# Mutating an antibody Fv against adenylyl cyclase-associated protein 2

The target is the C-CAP/cofactor C-like domain of human adenylyl cyclase-associated protein 2.

Target sequence: PSQKHAPVLELEGKKWRVEYQEDRNDLVISETELKQVAYIFKCEKSTIQIKGKVNSIIIDNCKKLGLVFDNVVGIVEVINSQDIQIQVMGRVPTISINKTEGCHIYLSEDALDCEIVSAKSSEMNILIPQDGDYREFPI

Starting Fv, numbered sequentially along each chain: VH: EVQLVQSGAEVKKPGASVKVSCKASGYTFTAFGMHWVRQAPGQGLEWIGGITIGSGFTIYRRKFQGRVTMTADTSTSTVYMELSSLRSEDTAVYYCARERFLSPDYWGQGTLVTVSS VL: DVQVTQSPSSLSASVGDRVTITCRSSQSVYPRSSSSYLSWYLHKPGKAPQLLIYEVSERASGVPDRFSGSGSGTDFTLTISSLQPEDFATYYCMQARFFRFTFGQGTKVEIK

Backbone model:
């Protein structure tokens, strides 16, 4: 049987918790600090923007989720998810995709050297800015 | 009741700029995105760009990049689209449309912009 | 980038007819997920566009049962099971990719 959980958007220590959000297009994390981590869990049909610079972002068990972020120092991980779309606005060294079906990653001009690794995943595309538009490449 | 009310029709000369407004009511303004779509005479619908209201994050279709600016004023719940360096082919009806996760659901009444010499 | 092509560009039909409109997104070498951010709109001259179908097959609030959507991957269909007088309009499909929208060129449905 399904469980109903209250949606969460809060900072707990160094961890931004974004959990159980549904049908939300107004989720914004600002006032970030370099050592913080964003943990996005069991969110559906939602868009999340993370402003500033954080250490890492984890998308876990999400479905139909859009993520926009500026800068990540370490890694963005997508795990056990479906239909994830990511817009990178600044820099990110690594994006790791595991056990995920459907992931579109729009890279910025500053993130063209981003290493993208995947395992047990399908329906993945990288979109790279070229000539004022995006060119799409399967992974 | 969700409503999107746009500013009135405009007549402009080539090379000028136009700024169209879209005032939203009946919902939490920052909870949705806003997009602009136009229809030139005898043509189909053409997406121009969109804005995430709370953050001001914008994405524009390539052909408009450099000539279009979209802004939002949360204090008046109004979105603006400014298109510069107008040409005759910019003559169109311009619509604002509210987005709930990748599906525009409510549309403004449209604003006719006529560009003629 | 994504291209969306509708077929036919126009058609003539009578009240009561079954009408089928197809929409095809560009044939990319890039597989698409089962997620389908495809919607259908009805547009009459002098009126704002009206959302009919979102997420391929979900009817928007207040949209009659005669409208249905189907499809997956790159091929999608809008069906009007029994055309009514108010259904004569131009229909657009639209595919969304994260903040980016692409409309088909439209299908005009006219009275025969």

Every structure and outcome here comes from computation rather than measurement.

## 1. VL Val29 to Ile and VL Ser34 to Tyr

This double CDR-L1 variant shows reduced predicted binding. VL position 29 makes no lasting contact as either residue. VL Ser34 only grazes target Asp83, whereas tyrosine lies against target His104 and hydrogen-bonds to it and to target Glu136. However, VL Tyr37 loses its packing on target Lys64. Neither mutation can be blamed alone, and the starting Fv remains the working design.

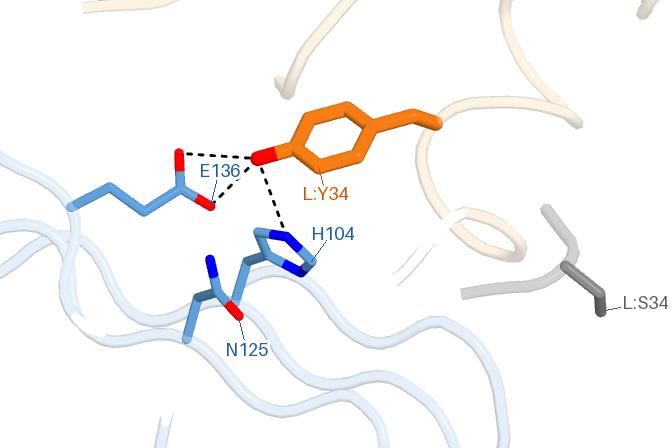
VL Ser34 (gray, old binder overlaid on the new pose) to Tyr (orange), with target His104, Asn125 and Glu136 (blue). Dashes in these pictures mark polar contacts in a single prediction; only those that persist from model to model count as bonds in the text.

## 2. VH Ala31 to Ser

With VH Ala31 to Ser in CDR-H1, the complex is expected to be about as stable as before. Both small side chains merely brush target Asn25, so the added hydroxyl apparently finds no useful partner. The working design keeps alanine.

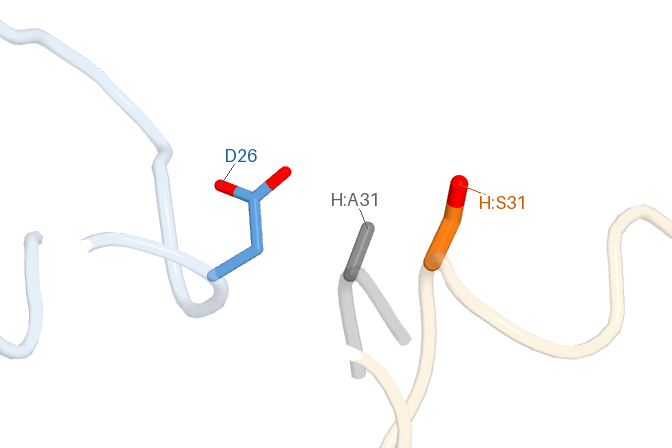
VH Ala31 to Ser, with target Asp26.

## 3. VH Ala31 to Tyr

The VH Ala31 to Tyr variant is predicted to lose affinity and is dropped. Tyrosine reaches further than alanine, resting on target Asp26 while its backbone hydrogen-bonds to target Asn25. Meanwhile, VL Phe99 leaves target Thr47 and VL Arg100 loses its hydrogen bond to target Gln87. Accommodating the large ring may shift the Fv at the expense of CDR-L3.

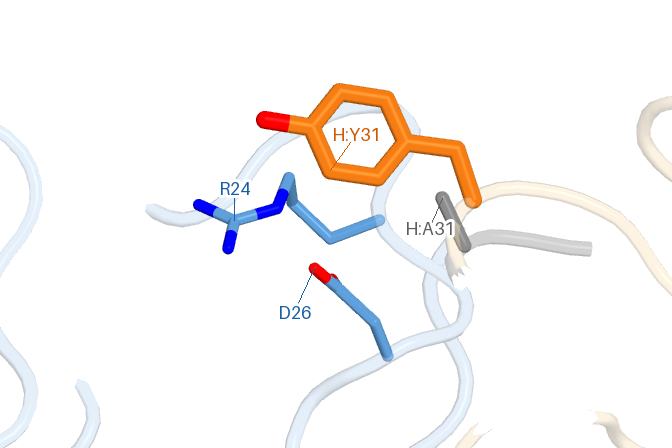
VH Ala31 to Tyr, with target Arg24 and Asp26.

## 4. VH Ala31 to Asn

The VH Ala31 to Asn variant shows essentially unchanged predicted binding and is not kept. Asparagine skims target Arg24, Asn25 and Asp26 without engaging them firmly. This position seems to tolerate modest side chains while gaining little from them.

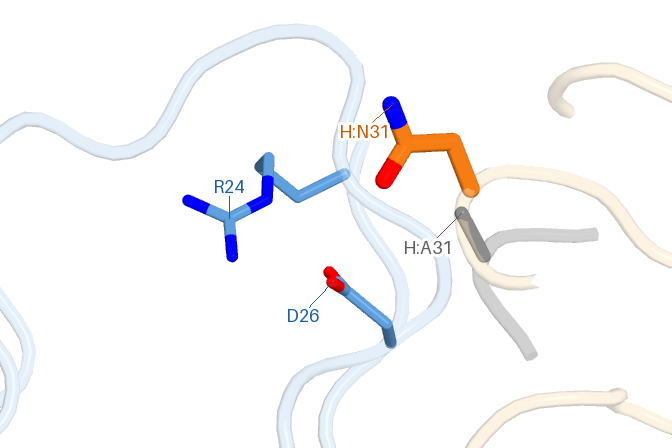
VH Ala31 to Asn, with target Arg24 and Asp26.

## 5. VL Ser35 to Ile

If CDR-L1 acquires VL Ser35 to Ile, the modelled complex is about as stable as before. Serine hydrogen-bonds to target Asp83, while isoleucine has no hydroxyl and finds no consistent contact. That bond appears dispensable, perhaps because water can replace it. Serine stays.

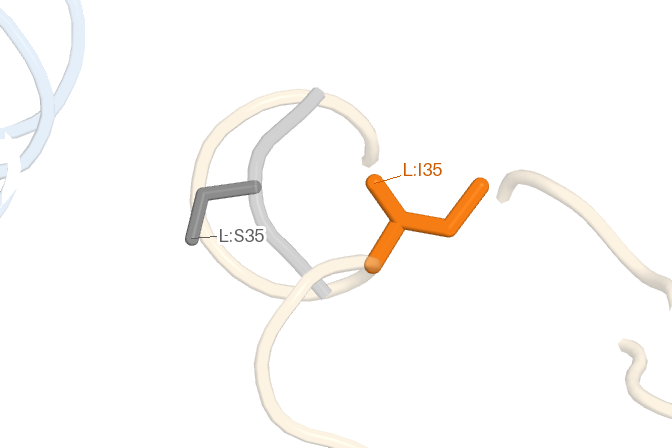
VL Ser35 to Ile, old binder overlaid on the new pose, with no target residue near enough to draw.

## 6. VL Ser28 to Asn

The VL Ser28 to Asn variant gains slightly in predicted affinity. Neither residue makes a persistent target contact from this CDR-L1 position, but nearby VL Tyr30 now leans on target Glu123. Any benefit is probably indirect, through the shape of the loop. VL Asn28 enters the working design.

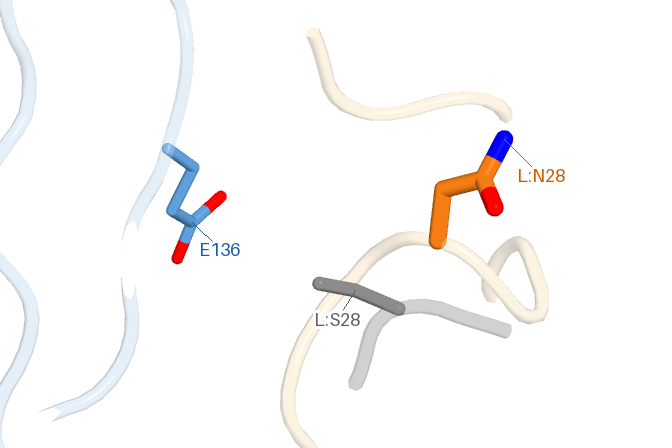
VL Ser28 to Asn, with target Glu136.

## 7. VH Ala31 to Ser and VH Gly54 to Asn

This double variant shows slightly improved predicted binding, and both mutations are carried forward. In CDR-H2, VH Gly54 scarcely reaches target Val28, whereas asparagine settles against target Asp26 and hydrogen-bonds to its backbone. VH Ser31 remains peripheral, and VH Phe101 loses contact with target Lys64. Since VH Ser31 alone is neutral in variant 2, the new amide is the likelier contributor.

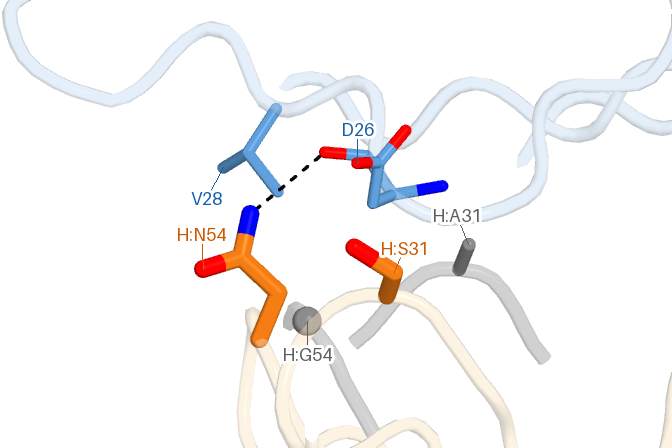
VH Gly54 to Asn and VH Ala31 to Ser, with target Asp26 and Val28.

## 8. VL Phe98 to Leu

With VL Phe98 to Leu in CDR-L3, computed stability stays about the same. Phenylalanine covers target Lys64, Leu65, Gly66 and Gln85, and leucine covers target Gly66, Gln85 and Ile86. Both hydrogen-bond to target Gln85 through their backbone, so one hydrophobic side chain seems to stand in for the other. The working design is unchanged.

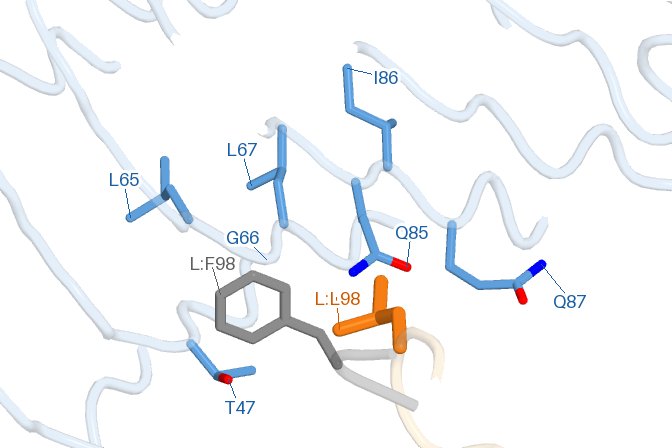
VL Phe98 to Leu, with target Leu65, Gly66, Gln85 and Ile86.

## 9. VH Ser55 to Asn

The VH Ser55 to Asn variant suffers a large loss of predicted affinity and is discarded. This CDR-H2 serine touches target Val28, hydrogen-bonds to target Gln49 and uses its backbone to bond to target Lys51. Asparagine keeps only the first contact, and neighboring VH Asn54 loses its hold on target Asp26. Although still polar, the longer side chain probably cannot fit the same close geometry.

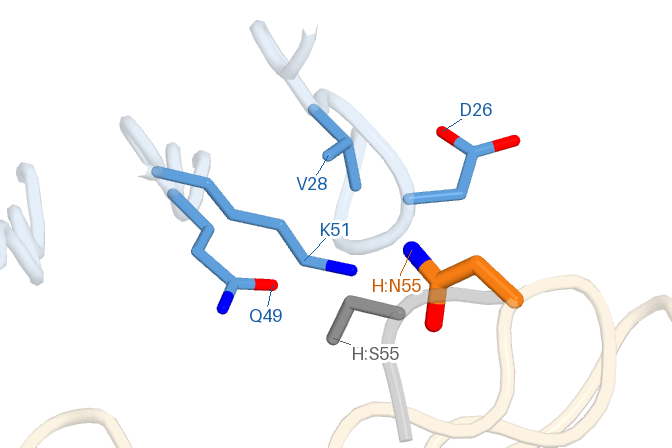
VH Ser55 to Asn, with target Asp26, Val28, Gln49 and Lys51.

## 10. VL Ser36 to Asp

The VL Ser36 to Asp variant shows reduced predicted binding, so this CDR-L1 serine stays. Serine grazes target Lys64, yet aspartate forms no salt bridge there, or any other lasting contact. Packing is also lost between VL Arg32 and target Glu123, and between VL Phe99 and target Thr47. A nearby opposite charge does not guarantee an ion pair.

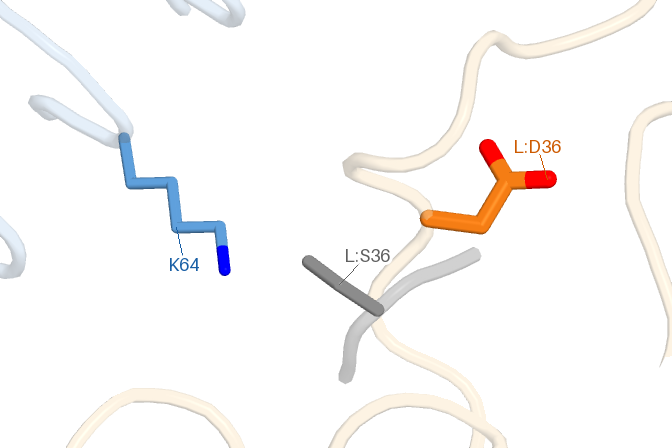
VL Ser36 to Asp, with target Lys64.

## 11. VL Glu55 to Met

If CDR-L2 acquires VL Glu55 to Met, the complex is expected to be less stable. Glutamate forms a salt bridge with target Lys45. Methionine lies against target Lys45 and Lys64 but cannot balance their positive charge, which plausibly explains the loss. Glutamate is retained.

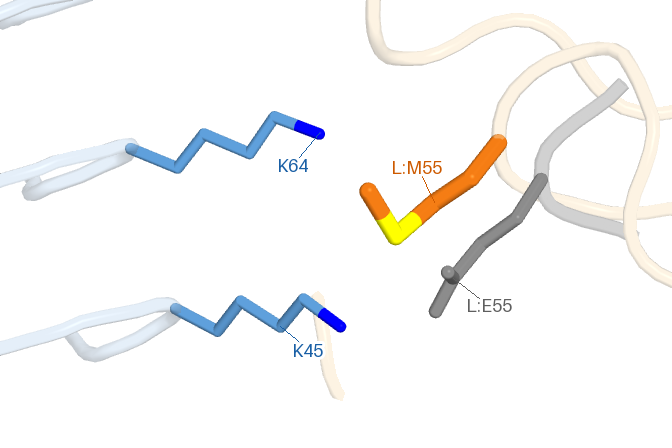
VL Glu55 to Met, with target Lys45 and Lys64.

## 12. VL Phe98 to Gly

The VL Phe98 to Gly variant gains predicted affinity and becomes the working design. Glycine gives up all the ring's packing but preserves the backbone hydrogen bond to target Gln85. In CDR-H3, VH Phe101 regains target Lys64 and adds a backbone hydrogen bond to target Asn25.

Those same gains accompany the neutral leucine in variant 8, so they cannot fully explain the improvement. Perhaps glycine's small size or flexibility lets the loop settle in a way that neither bulky residue allows.

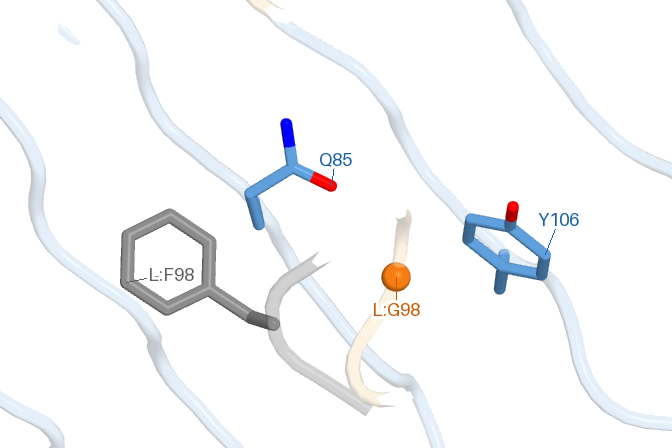
VL Phe98 to Gly, old binder overlaid on the new pose, with target Gln85 and Tyr106.

## 13. VL Ser33 to Tyr

The VL Ser33 to Tyr variant shows little change in predicted binding and is not adopted. This CDR-L1 serine touches target Asp83 and Gly102 and hydrogen-bonds to target His104. Tyrosine extends the packing to target Gln82 and Glu101, bonding instead to target Glu101 and, through its backbone, target Glu123. Packing lost by VH Arg62 and VL Arg32 may offset these additions.

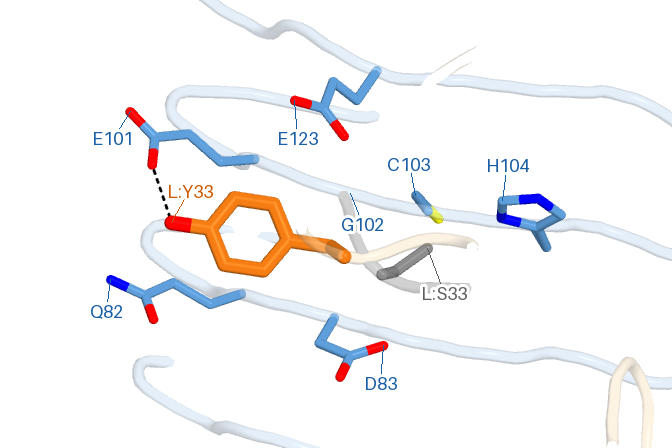
VL Ser33 to Tyr, with target Gln82, Asp83, Glu101, His104 and Glu123.

## 14. VH Phe57 to Ser and VL Tyr37 to Trp

With both mutations, the complex is predicted to be far less stable, and neither is kept. VH Phe57 in CDR-H2 ordinarily covers target Gln49, Val68 and Met89. VL Tyr37 in CDR-L1 rests on target Lys64 and hydrogen-bonds to the backbone of target Asp83. The variant cannot be placed reliably on the target, so its contacts are unknown. Lost hydrophobic cover, a bulkier ring without the hydroxyl, or both could be responsible.

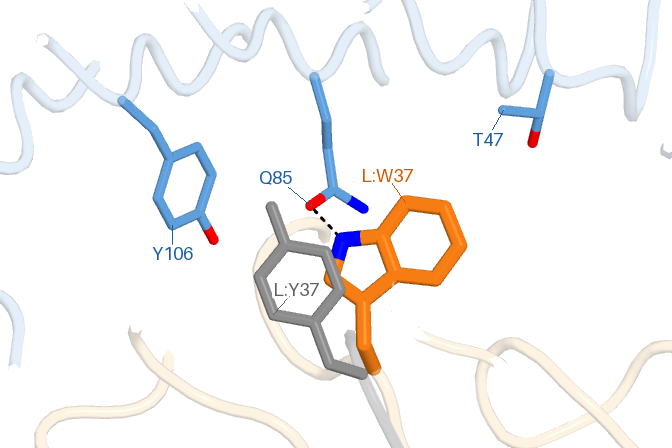
VL Tyr37 to Trp, old binder overlaid on the new pose, with target Thr47, Gln85 and Tyr106.

## 15. VH Arg100 to Asp

The VH Arg100 to Asp variant loses predicted affinity and is set aside. This CDR-H3 arginine forms a salt bridge with target Asp23, whereas aspartate only brushes target Asn25. Adjacent VH Phe101 also loses its backbone bond to that asparagine. The acidic target loop appears to prefer a positive partner.

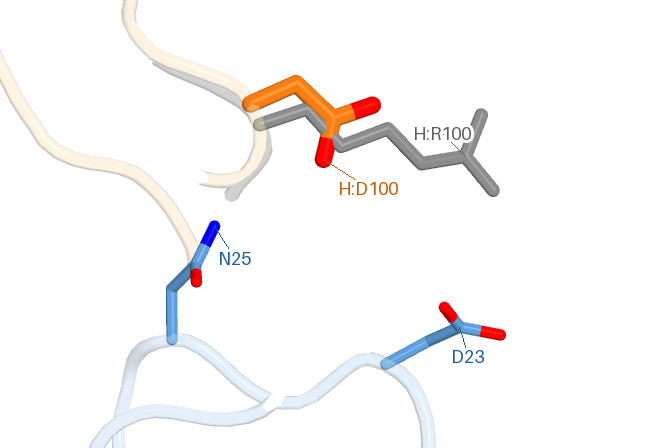
VH Arg100 to Asp, with target Asp23 and Asn25.

## 16. VL Pro31 to Tyr

The VL Pro31 to Tyr variant shows about the same predicted binding, so CDR-L1 keeps its proline. Proline has no regular target partner. Tyrosine lies against target Glu123 and Asn125, hydrogen-bonding to the latter and to the backbone of target Met124 and Asn125. Elsewhere, VH Asn54 and VH Arg62 lose packing, suggesting that contact gained by one chain is surrendered by the other.

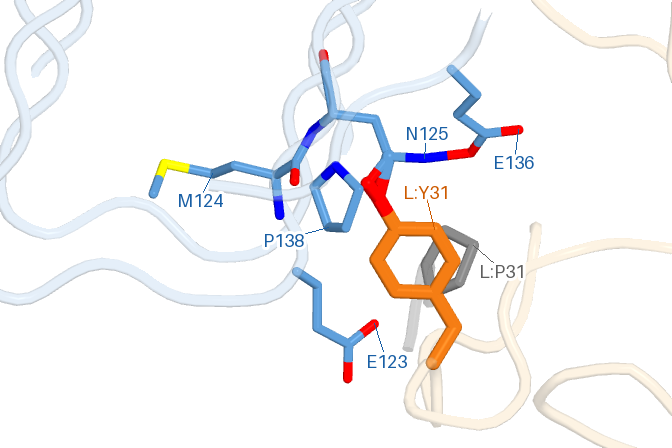
VL Pro31 to Tyr, old binder overlaid on the new pose, with target Glu123, Met124 and Asn125.

## 17. VL Arg32 to Ser and VL Gly98 to Leu

If the binder acquires this pair, the modelled complex is much less stable. VL Arg32 in CDR-L1 holds target Glu123 through a salt bridge, packing and a backbone hydrogen bond, while serine offers only a hydrogen bond to target His104. VL Leu98 adds packing on target Gln85 and Ile86, but VH Phe57 leaves target Gln49 and Val68. Lost charge and restored bulk may both contribute, and the pair is rejected.

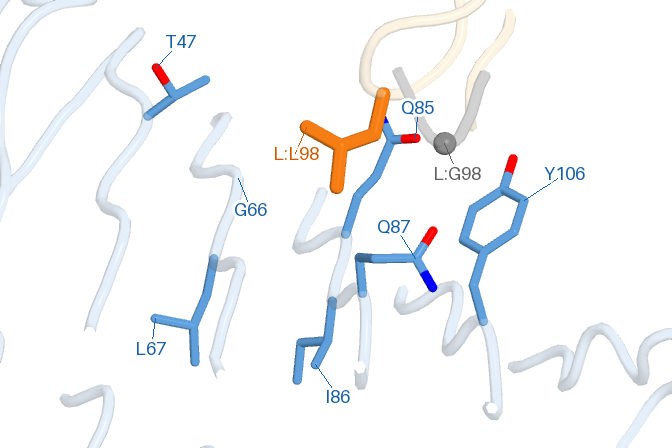
VL Gly98 to Leu, with target Gly66, Gln85, Ile86 and Tyr106.

## 18. VH Gly33 to Gln

The VH Gly33 to Gln variant roughly keeps its predicted affinity. This CDR-H1 glycine grazes target Asn25, and glutamine adds only a glancing contact with target Thr47. VH Thr52 gains a hydrogen bond to target Gln49 while VH Phe101 loses its bond to target Asn25, part of an apparently even exchange. Glycine remains.

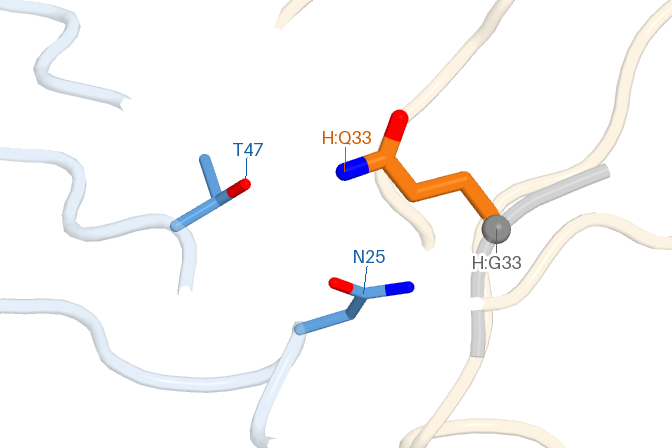
VH Gly33 to Gln, with target Asn25 and Thr47.

## 19. VL Asn28 to Ser and VL Gly98 to Leu

This double variant shows reduced predicted binding and is dropped. Either residue at VL position 28 hardly reaches target Glu136. VL Leu98 keeps the backbone bond and adds packing on target Gly66, Gln85 and Ile86, but VH Asn54 leaves target Val28 and VH Phe101 loses its bond to target Asn25. The result fits variants 6 and 12, though it does not separate the two mutations.

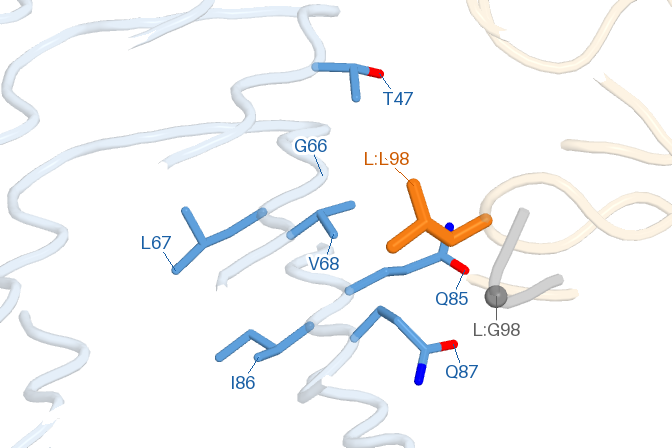
VL Gly98 to Leu, with target Gly66, Val68, Gln85 and Ile86.

## What this target wants from a binder

The best design overall is variant 12, carrying VH Ala31 to Ser, VH Gly54 to Asn, VL Ser28 to Asn and VL Phe98 to Gly. Its predicted binding is far better than that of the starting Fv, and its interface is modelled with moderate confidence.

Final sequence: VH: EVQLVQSGAEVKKPGASVKVSCKASGYTFTSFGMHWVRQAPGQGLEWIGGITINSGFTIYRRKFQGRVTMTADTSTSTVYMELSSLRSEDTAVYYCARERFLSPDYWGQGTLVTVSS VL: DVQVTQSPSSLSASVGDRVTITCRSSQNVYPRSSSSYLSWYLHKPGKAPQLLIYEVSERASGVPDRFSGSGSGTDFTLTISSLQPEDFATYYCMQARGFRFTFGQGTKVEIK

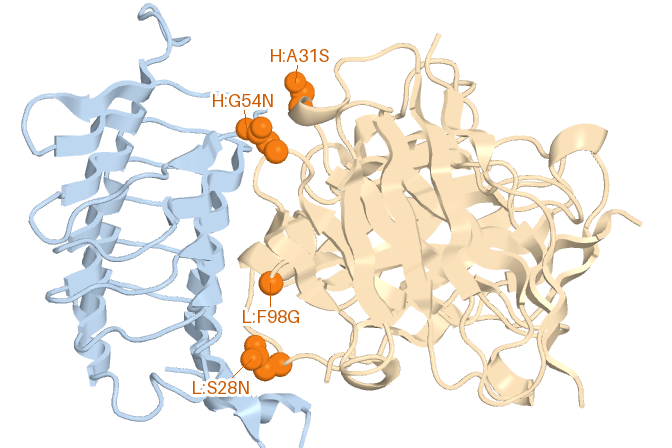
The final complex, with the target pale blue, the binder pale orange and side chains that differ from the start as orange spheres.

The predictions favor complementary charges: acidic VL Glu55 beside target Lys45 and Lys64, and basic VH Arg100 beside target Asp23. VL Arg32 and VL Arg97 similarly pair with target Glu123 and Glu136, respectively, although neither is tested alone.

Aromatic side chains cover the target's strands in the model. VH Phe57 lies on target Val68 and Met89, VL Phe99 on target Thr47 and Val68, and VH Phe101 and VL Tyr37 on target Lys64. Alongside them, VL Arg100 hydrogen-bonds to target Gln87 and Tyr134.

Elsewhere, compact residues are favored: serine at VH 55 for target Gln49 and Lys51, probably asparagine at VH 54 for the backbone of target Asp26, and glycine at VL 98, whose backbone suffices for target Gln85. Asparagine at VL 28 adds a slight, apparently indirect benefit.

The predictions argue against removing the salt bridges, lengthening VH Ser55, or placing tyrosine at VH 31 or aspartate at VL 36. Extra tyrosines in CDR-L1 add contacts without improving predicted binding, so each new contact should be weighed against what the rest of the interface gives up.